The starting design was a 123-residue nanobody modelled against a bacterial DUF1579 domain-containing protein.

Target sequence: MMKPRFFLSSIVILALAQLALAQEPGKMPKPGPEHKKLDYFVGKWTGSADMKGSPYGPAGTYSSTDDCQWFAGGFSVVCHSDGKGPMGPMKGLGIISYDPEEKTYSYYGIDNMGMAELAKGTVEGDTWSFTSESKMGGKEVKSRYSMKELSPTSYGFKWEVQGEDGSWSTLMEGKESKLGAKTGGKAEPGEAKTK

Starting nanobody: EVQLVESGGGLVQPGGSLRLSCAASGFSIRGSALIGWVRRAPGKGEELVAYINNGNGKTWYADSVKGRFTISADISKNTAYLQMNSLRVEDTAVYYCARRARGLFGGGMAEYWGQGTLVTVSS

Predicted starting complex, target first:
């Protein structure tokens, strides 16, 4: 489904980009305050979680090492994950971004099993919440992934799915901690963007 | 477009056997894709029955079916199978094929289920 954001031709899109560069010589776009909140996730993390047996996956203990870094420009954080669960090793790649027009965060993740996930999210205080939708048995199923900042170097998380009666069930709970020590100080978002 | 089509259900006596098939299209089950079976018994919620990781050959089974059910895959046909032996009345359910992925935050989502195939175990 096409979104009518601008003139919908490739020629118009390219022309608008060239015009913007000509009007502001030497000035590059800068991330805003909501982009800078993603600095919380930057670093190397180790995670562990317990999952209940469910249609979404086998019961058991899951663990991971996550390496999250700023992508060029300071607008998005890219995370590489190496994990292990009951079905063996897993690898993931995730991108966390913020859309100032929609005023929402987004997460796009892929894994070594050929799957992809798109979720939309918000943050209120120390609590992040990402939601996505999928089909299960021909029916739309909502899920949410919430994270609560416990300290500059640790956060707890839950993965929940919505049942047919609208109630939420927790499938996985866990914690992430920064690997090996402090991150060199949790910088204010404006100070971290030069990396 | 991703699709999973189940077949092979039917009526069987206790102690009997059935083989379910799940034909996948729109993605390859080769490699690391987790594909498996979920069942829904009358008046009950969904239960994960079995999964196979085609990347490393690992399988997982619910305690209720261990030793009786075997999951396998034929990569060349892009099809997963559930061989169900020593069937019991409590195995009566609609069986769905499903796939699952892991997401960045420690979890993934079952993306697609088929329409299901009914297995009835009764005398």
């Amino acid at each position: 489904m096409m979104k009518p954001r601008f003139f919908l031709s490739s020629i118009v899109i390219l022309a608008l980009a060239q015009l913007a560069l000509a009007q502001e010589p030497g000035k590059m776009p800068k991330p805003g305050p909501e982009h800078k909140k993603l600095d919380y996730f930057v670093g190397k993390w180790t995670g562990s979680a317990d999952m209940k047996g469910s249609p979404y996956g086998p019961a058991g203990t899951y663990s991971s090492t996550d390496d999250c870094q700023w992508f060029a420009g300071g607008f998005s954080v890219v995370c590489h994950s190496d994990g292990k669960g009951p079905m063996g090793p897993m690898k993931g790649l995730g991108i966390i971004s913020y859309d100032p027009e929609e005023k929402t965060y987004s997460y796009y993740g892929i894994d070594n099993m050929g799957m992809a996930e798109l979720a939309k999210g918000t943050v209120e205080g120390d609590t992040w919440s990402f939601t996505s939708e999928s089909k299960m048995g021909g029916k739309e199923v909502k899920s949410r992934y919430s994270m609560k900042e416990l300290s500059p170097t640790s956060y707890g998380f839950k993965w929940e799915v919505q049942g047919e009666d609208g109630s939420w069930s927790t499938l996985m709970e866990g914690k992430e901690s920064k690997l090996g020590a402090k991150t060199g100080g949790k910088a204010e978002p404006g100070e971290a963007k030069t990396k | 477009e991703v699709q999973l089509v189940e077949s092979g259900g039917g009526l069987v006596q206790p102690g009997g056997s059935l083989r379910l098939s799940c034909a996948a299209s729109g993605f390859s089950i080769r490699g690391s894709a987790l594909i498996g079976w979920v069942r829904r018994a009358p008046g009950k919620g969904e239960e994960l029955v079995a999964y196979i990781n085609n990347g490393n050959g690992k399988t997982w089974y619910a305690d209720s079916v261990k030793g009786r059910f075997t999951i396998s895959a034929d990569i060349s046909k892009n099809t997963a199978y559930l061989q169900m032996n020593s069937l019991r009345v409590e195995d009566t359910a609609v069986y769905y094929c499903a796939r699952r992925a892991r997401g960045l935050f420690g979890g993934g989502m079952a993306e697609y289920w088929g329409q299901g195939t009914l297995v009835t175990v009764s005398s």

All structures and effects described here were predicted by computation, and none was measured. Numbering is sequential along each chain and follows no antibody scheme.

The nanobody sat with framework residues Val38, Leu48 and Trp113 around the target's Pro55 loop, while Tyr51 and Trp60 of CDR2 lay against target Pro58 and Met87. CDR3 stretched across the target's strands, bringing its Phe105 to target Ile96, Tyr145 and Met147, and its Met109 to target Trp159. Each variant was built from and compared with the parent sequence, meaning the best design up to that point.

As a result of Y51Q/A110W, predicted affinity was essentially neither gained nor lost. In the parent, Tyr51 hydrogen-bonded to the backbone of target Pro55, and Ala110 of CDR3 touched target Tyr56. Neither replacement could be placed reliably, leaving the tie unexplained, and the parent was kept.

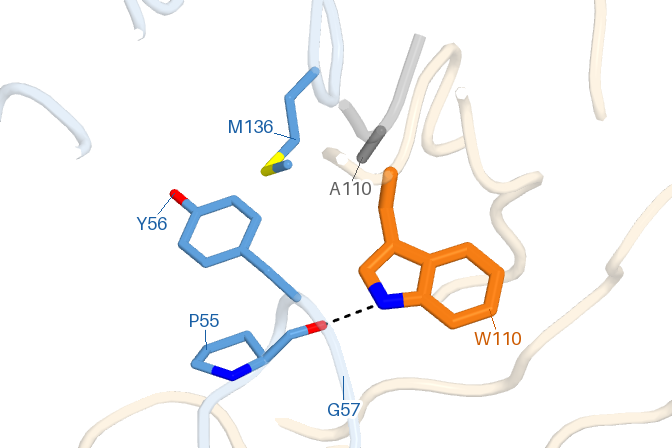
A110W is shown near target Pro55, Tyr56 and Met136, with the old side chain gray, the new one orange and target residues blue. These views use one predicted model apiece and draw its polar contacts as dashes; some don't hold up in repeat predictions, and the text doesn't count them.

Per the model, binding after A110W alone moved downward. The tryptophan's position was uncertain, so crowding near target Tyr56, where alanine had needed room for only a methyl group, was just one possible cause.

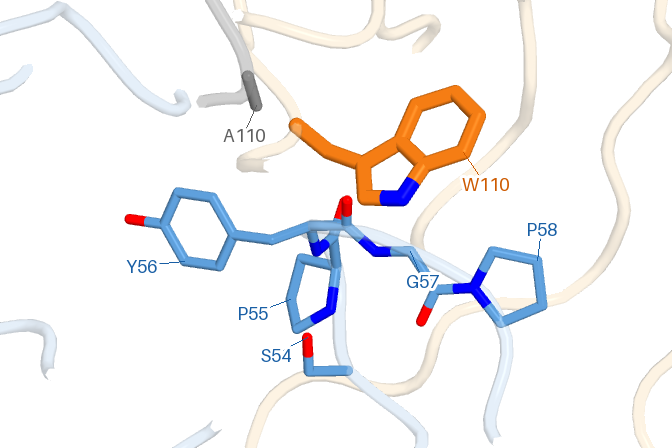
A110W is overlaid on the parent's pose beside target Ser54 through Pro58.

For Y51R, the prediction was a setback. Arginine replaced a ring that had rested on target Pro58 and Met87 with a flexible, charged chain. That may have suited these nonpolar neighbours poorly, although no dependable structure emerged to show it.

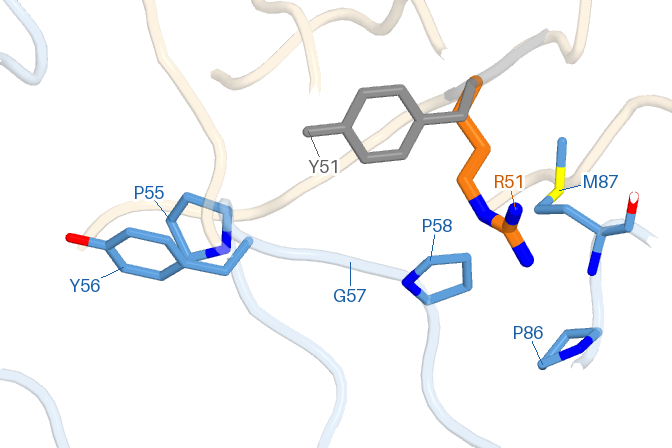
Y51R is overlaid on the parent's pose near target Pro55, Pro58, Pro86 and Met87.

When binding was computed for T59N/A101V, the result was parity with the parent sequence, which stayed in place. Binder position 59 still only grazed target Met87, and Val101 met target Met115 as alanine had. Changes elsewhere may have cancelled out: target Asp111 gained a salt bridge with binder Arg100 but lost a hydrogen bond to the backbone of binder Arg102.

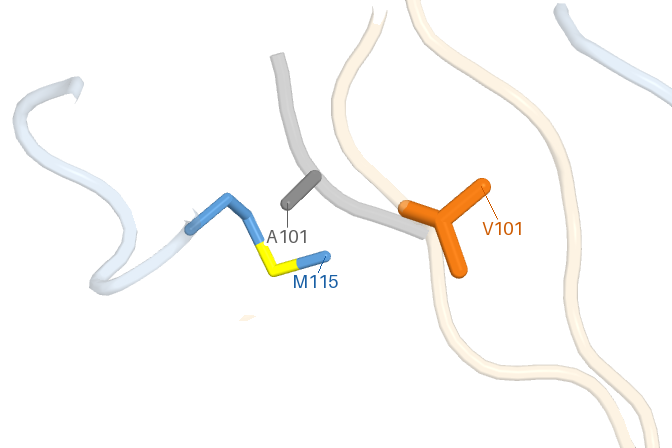
A101V appears beside target Met115, with the parent overlaid on the new pose.

The substitution set A101K/E111W underperformed the parent sequence in the model. Both original CDR3 residues had leaned on target Met115, and both replacements were larger and altered the charge. With no trustworthy pose, and neither tested alone, the loss could not be assigned to either.

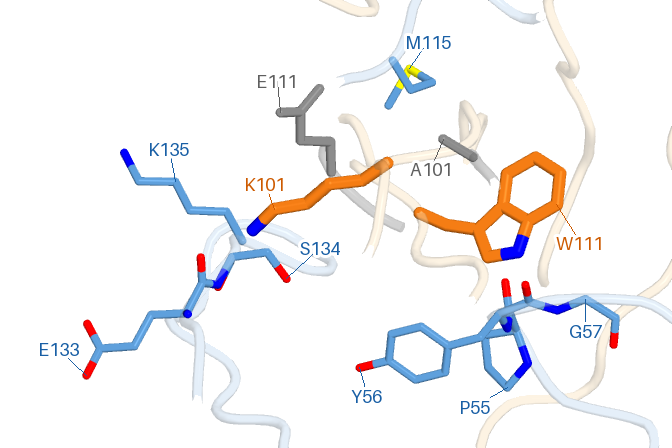
A101K/E111W is overlaid on the parent's pose near target Tyr56, Met115 and Ser134.

The A110D variant was predicted to bind the target worse. Its geometry was unresolved, but replacing a methyl group beside target Tyr56 with a carboxylate plausibly carried the cost of stripping water from a charge.

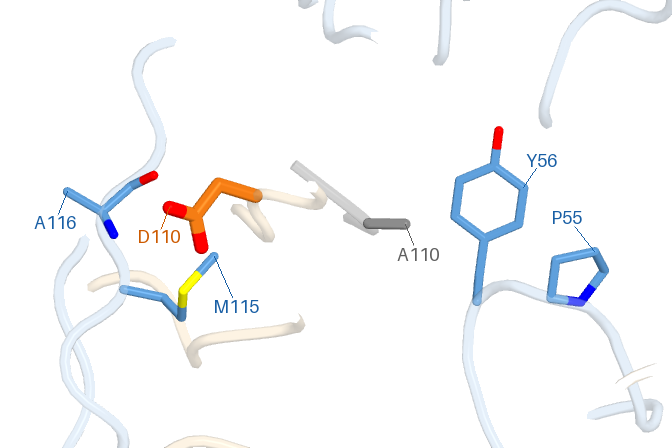
A110D is overlaid on the parent's pose near target Pro55, Tyr56 and Met115.

With G107P, predicted affinity was gained, and this variant became the parent sequence. Gly107 in CDR3 had only brushed target Tyr145 and Met172, whereas proline settled against target Met51 and Gly57. The pose shifted, and binder Phe105 exchanged its packing with target Ile96 and Tyr145 for Ser64 and Phe157. Proline adds nonpolar surface and restricts the backbone, and either property may have helped.

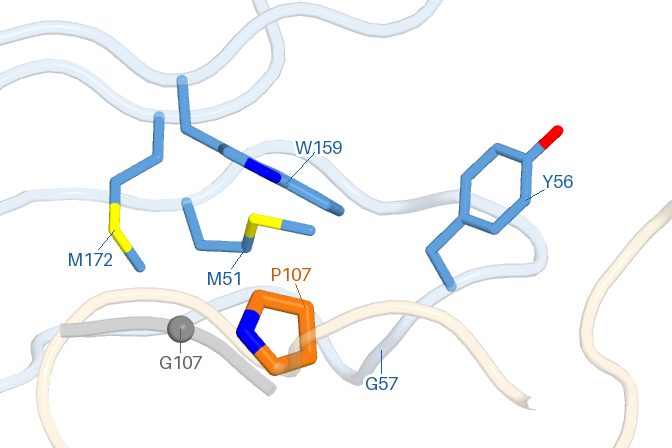
G107P appears near target Met51, Gly57 and Met172, with the parent overlaid on the new pose.

Modelled binding after A110L/E111L moved upward, and both leucines were carried forward. The residues they replaced had by then only skimmed the target around Ser134. In another shift of pose, Leu110 contacted target Tyr56 and Met87 and made a backbone-to-backbone hydrogen bond with that tyrosine, while Leu111 reached target Tyr56, Met136 and Trp159. Covering this hydrophobic surface likely contributed, though the gain belonged to the pair.

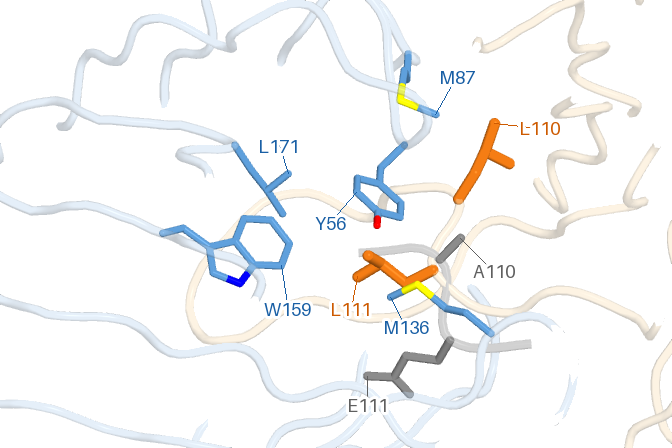
A110L/E111L appears among target Tyr56, Met87, Met136 and Trp159, with the parent overlaid on the new pose.

L111F amounted to a neutral change in the prediction, so leucine stayed. Phenylalanine kept the contacts with target Tyr56 and Trp159 and traded target Met136 for Leu171. The position seemed to accept either an aliphatic or an aromatic side chain.

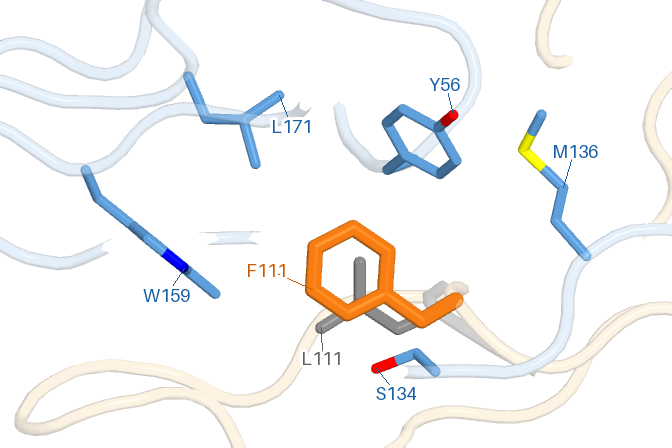
L111F is shown with target Tyr56, Met136, Trp159 and Leu171.

Computed binding for G106F showed a loss relative to the parent sequence. Glycine had made little contact, and the new ring reached target Ala49, Ser64, Phe157 and Met172. However, neighbouring binder Pro107 lost target Tyr62 and Trp159, suggesting that filling one space had disturbed a better fit next door.

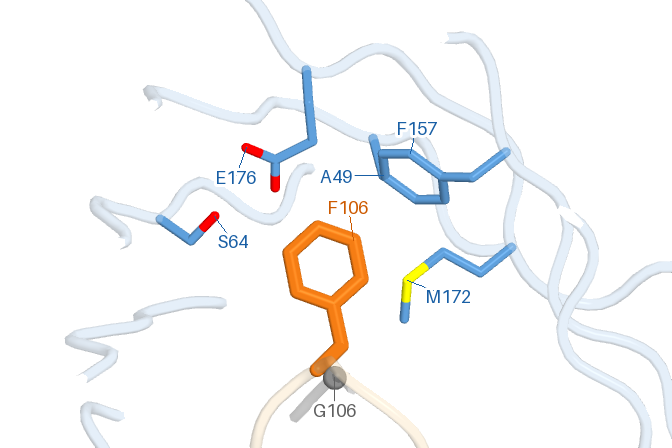
G106F is shown with target Ala49, Ser64, Phe157 and Met172.

L110P fell far short of the parent sequence in the model. Leu110 had supplied both side-chain packing and a backbone hydrogen bond at target Tyr56. Proline lacks an amide hydrogen and limits backbone angles, so it may have disrupted that pairing, but the variant could not be positioned with confidence.

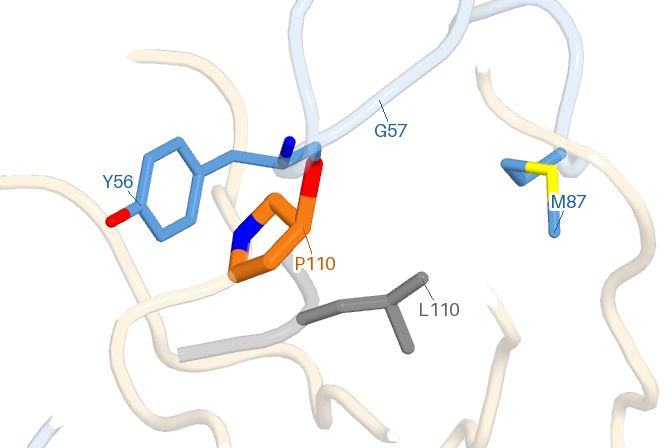
L110P is shown with target Tyr56, Gly57 and Met87.

The R100A/F105A variant was expected to bind worse. Arg100 had hydrogen-bonded to the backbone of target Pro89, and Phe105 had by then nestled among target Ile96, Tyr107, Phe130, Tyr145 and Met147. Ala100 scarcely reached the target, and Ala105 touched only target Trp159. A polar link and a hydrophobic anchor were removed together, so their separate worth remained unknown.

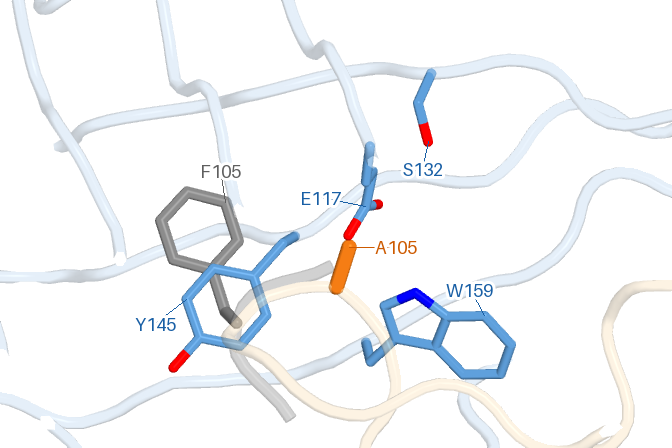
F105A appears near target Glu117, Ser132, Tyr145 and Trp159, with the parent overlaid on the new pose.

As a result of R99K/P107M, predicted affinity was reduced. Met107 met the same target residues that proline had come to occupy, namely Tyr62, Trp159 and Met172, while Lys99 largely lost arginine's contact with target Met115. That lost packing, a more flexible CDR3, or both could have been responsible.

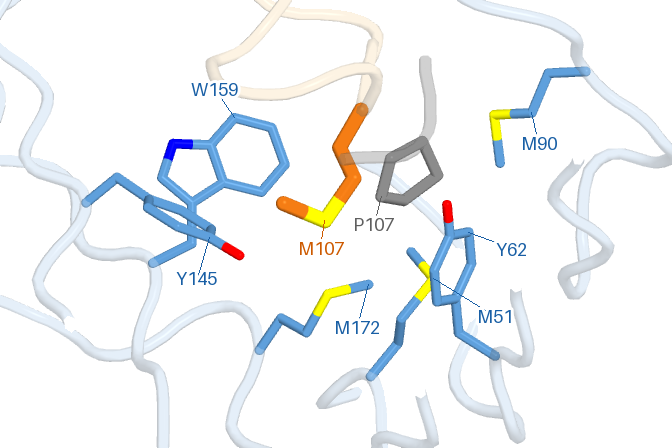
P107M is shown with target Tyr62, Trp159 and Met172.

Per the model, binding after P107W/L110I dropped steeply. Trp107 spread over a broad target patch including Tyr62, Tyr145 and Phe157, but the pose shifted. Ile110 held no stable contact, and the backbone bond to target Tyr56 was gone. As with G106F, added contacts at one residue came with losses elsewhere.

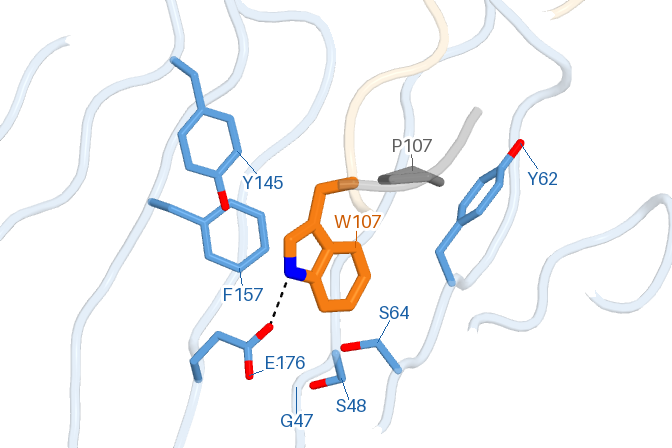
P107W appears near target Tyr62, Ser64, Tyr145 and Phe157, with the parent overlaid on the new pose.

For S32N/N56E, the prediction was an improvement, and the pair entered the parent sequence. Ser32 in CDR1 and Asn56 in CDR2 had been left with little or no contact, whereas both replacements rested on target Pro89. Binder Arg100 now hydrogen-bonded to the backbone of target Met87 and Gly88 as well as Pro89, so a closer fit around this segment may have explained the gain.

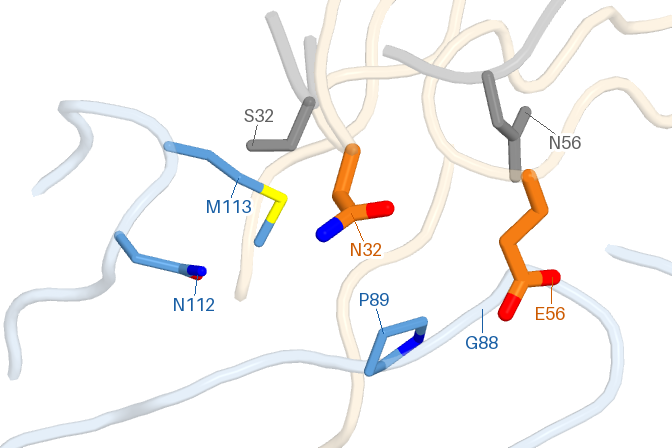
S32N/N56E is shown with target Gly88, Pro89, Asn112 and Met113.

When binding was computed for R100A/F105A on this new parent, the result was a large loss. Ala100 retained only target Met113, and Ala105 only target Tyr145. The penalty exceeded the earlier one, perhaps because Arg100 had taken on a wider hydrogen-bonding role.

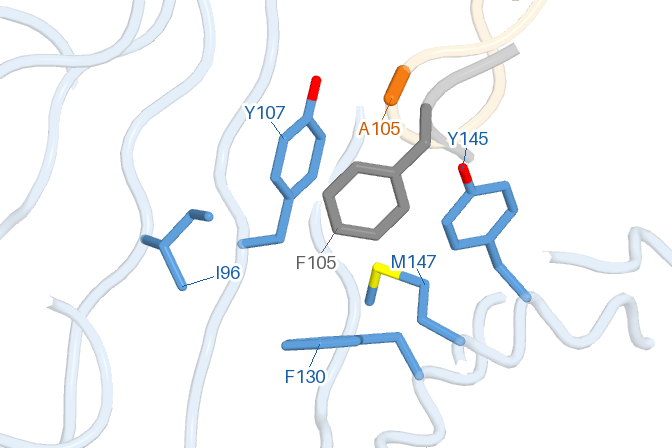
F105A is shown with target Ile96, Tyr107, Phe130, Tyr145 and Met147.

The best design overall carried S32N/N56E/G107P/A110L/E111L. It was predicted to be far better than the start, with moderate confidence in its modelled interface.

Final nanobody: EVQLVESGGGLVQPGGSLRLSCAASGFSIRGNALIGWVRRAPGKGEELVAYINNGEGKTWYADSVKGRFTISADISKNTAYLQMNSLRVEDTAVYYCARRARGLFGPGMLLYWGQGTLVTVSS

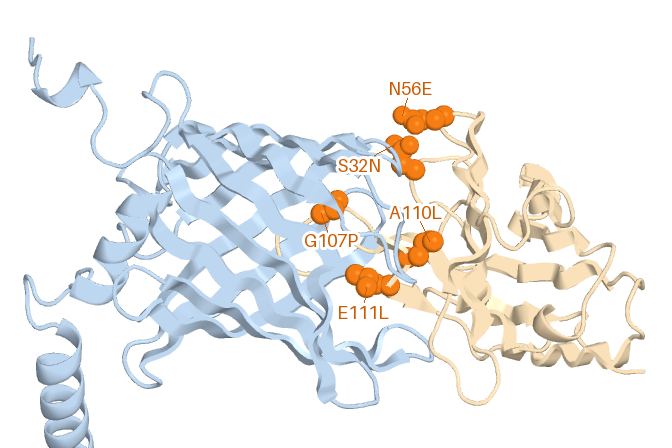
The whole final complex is shown with the target pale blue, the binder pale orange and the side chains that differ from the start as orange spheres.

Taken together, the predictions favored a binder that laid a hydrophobic CDR3 across the target's strands while holding the segments around target Tyr56 and Met87. Binder Leu104 and the aromatic Phe105 covered target Tyr107 and Tyr145, and a compact proline at binder position 107 fitted against target Tyr62, Trp159 and Met172. Binder Met109, Leu110 and Leu111 gathered around target Tyr56, with Leu110 adding a backbone hydrogen bond and position 111 accepting phenylalanine about equally.

The favored polar contacts mostly addressed the target's backbone. Binder Tyr51, Asn53 and Arg100 hydrogen-bonded along target Pro86 to Pro89, with binder Asn32 and Glu56 beside that last proline, while binder Arg99 lay against target Met115.

The predictions disfavored stripping binder Arg100 and Phe105 together, placing arginine at 51 or phenylalanine at 106, and combinations that put a larger residue at 107. At binder position 110 they favored leucine, introduced alongside Leu111, and argued against aspartate, proline or a lone change to tryptophan.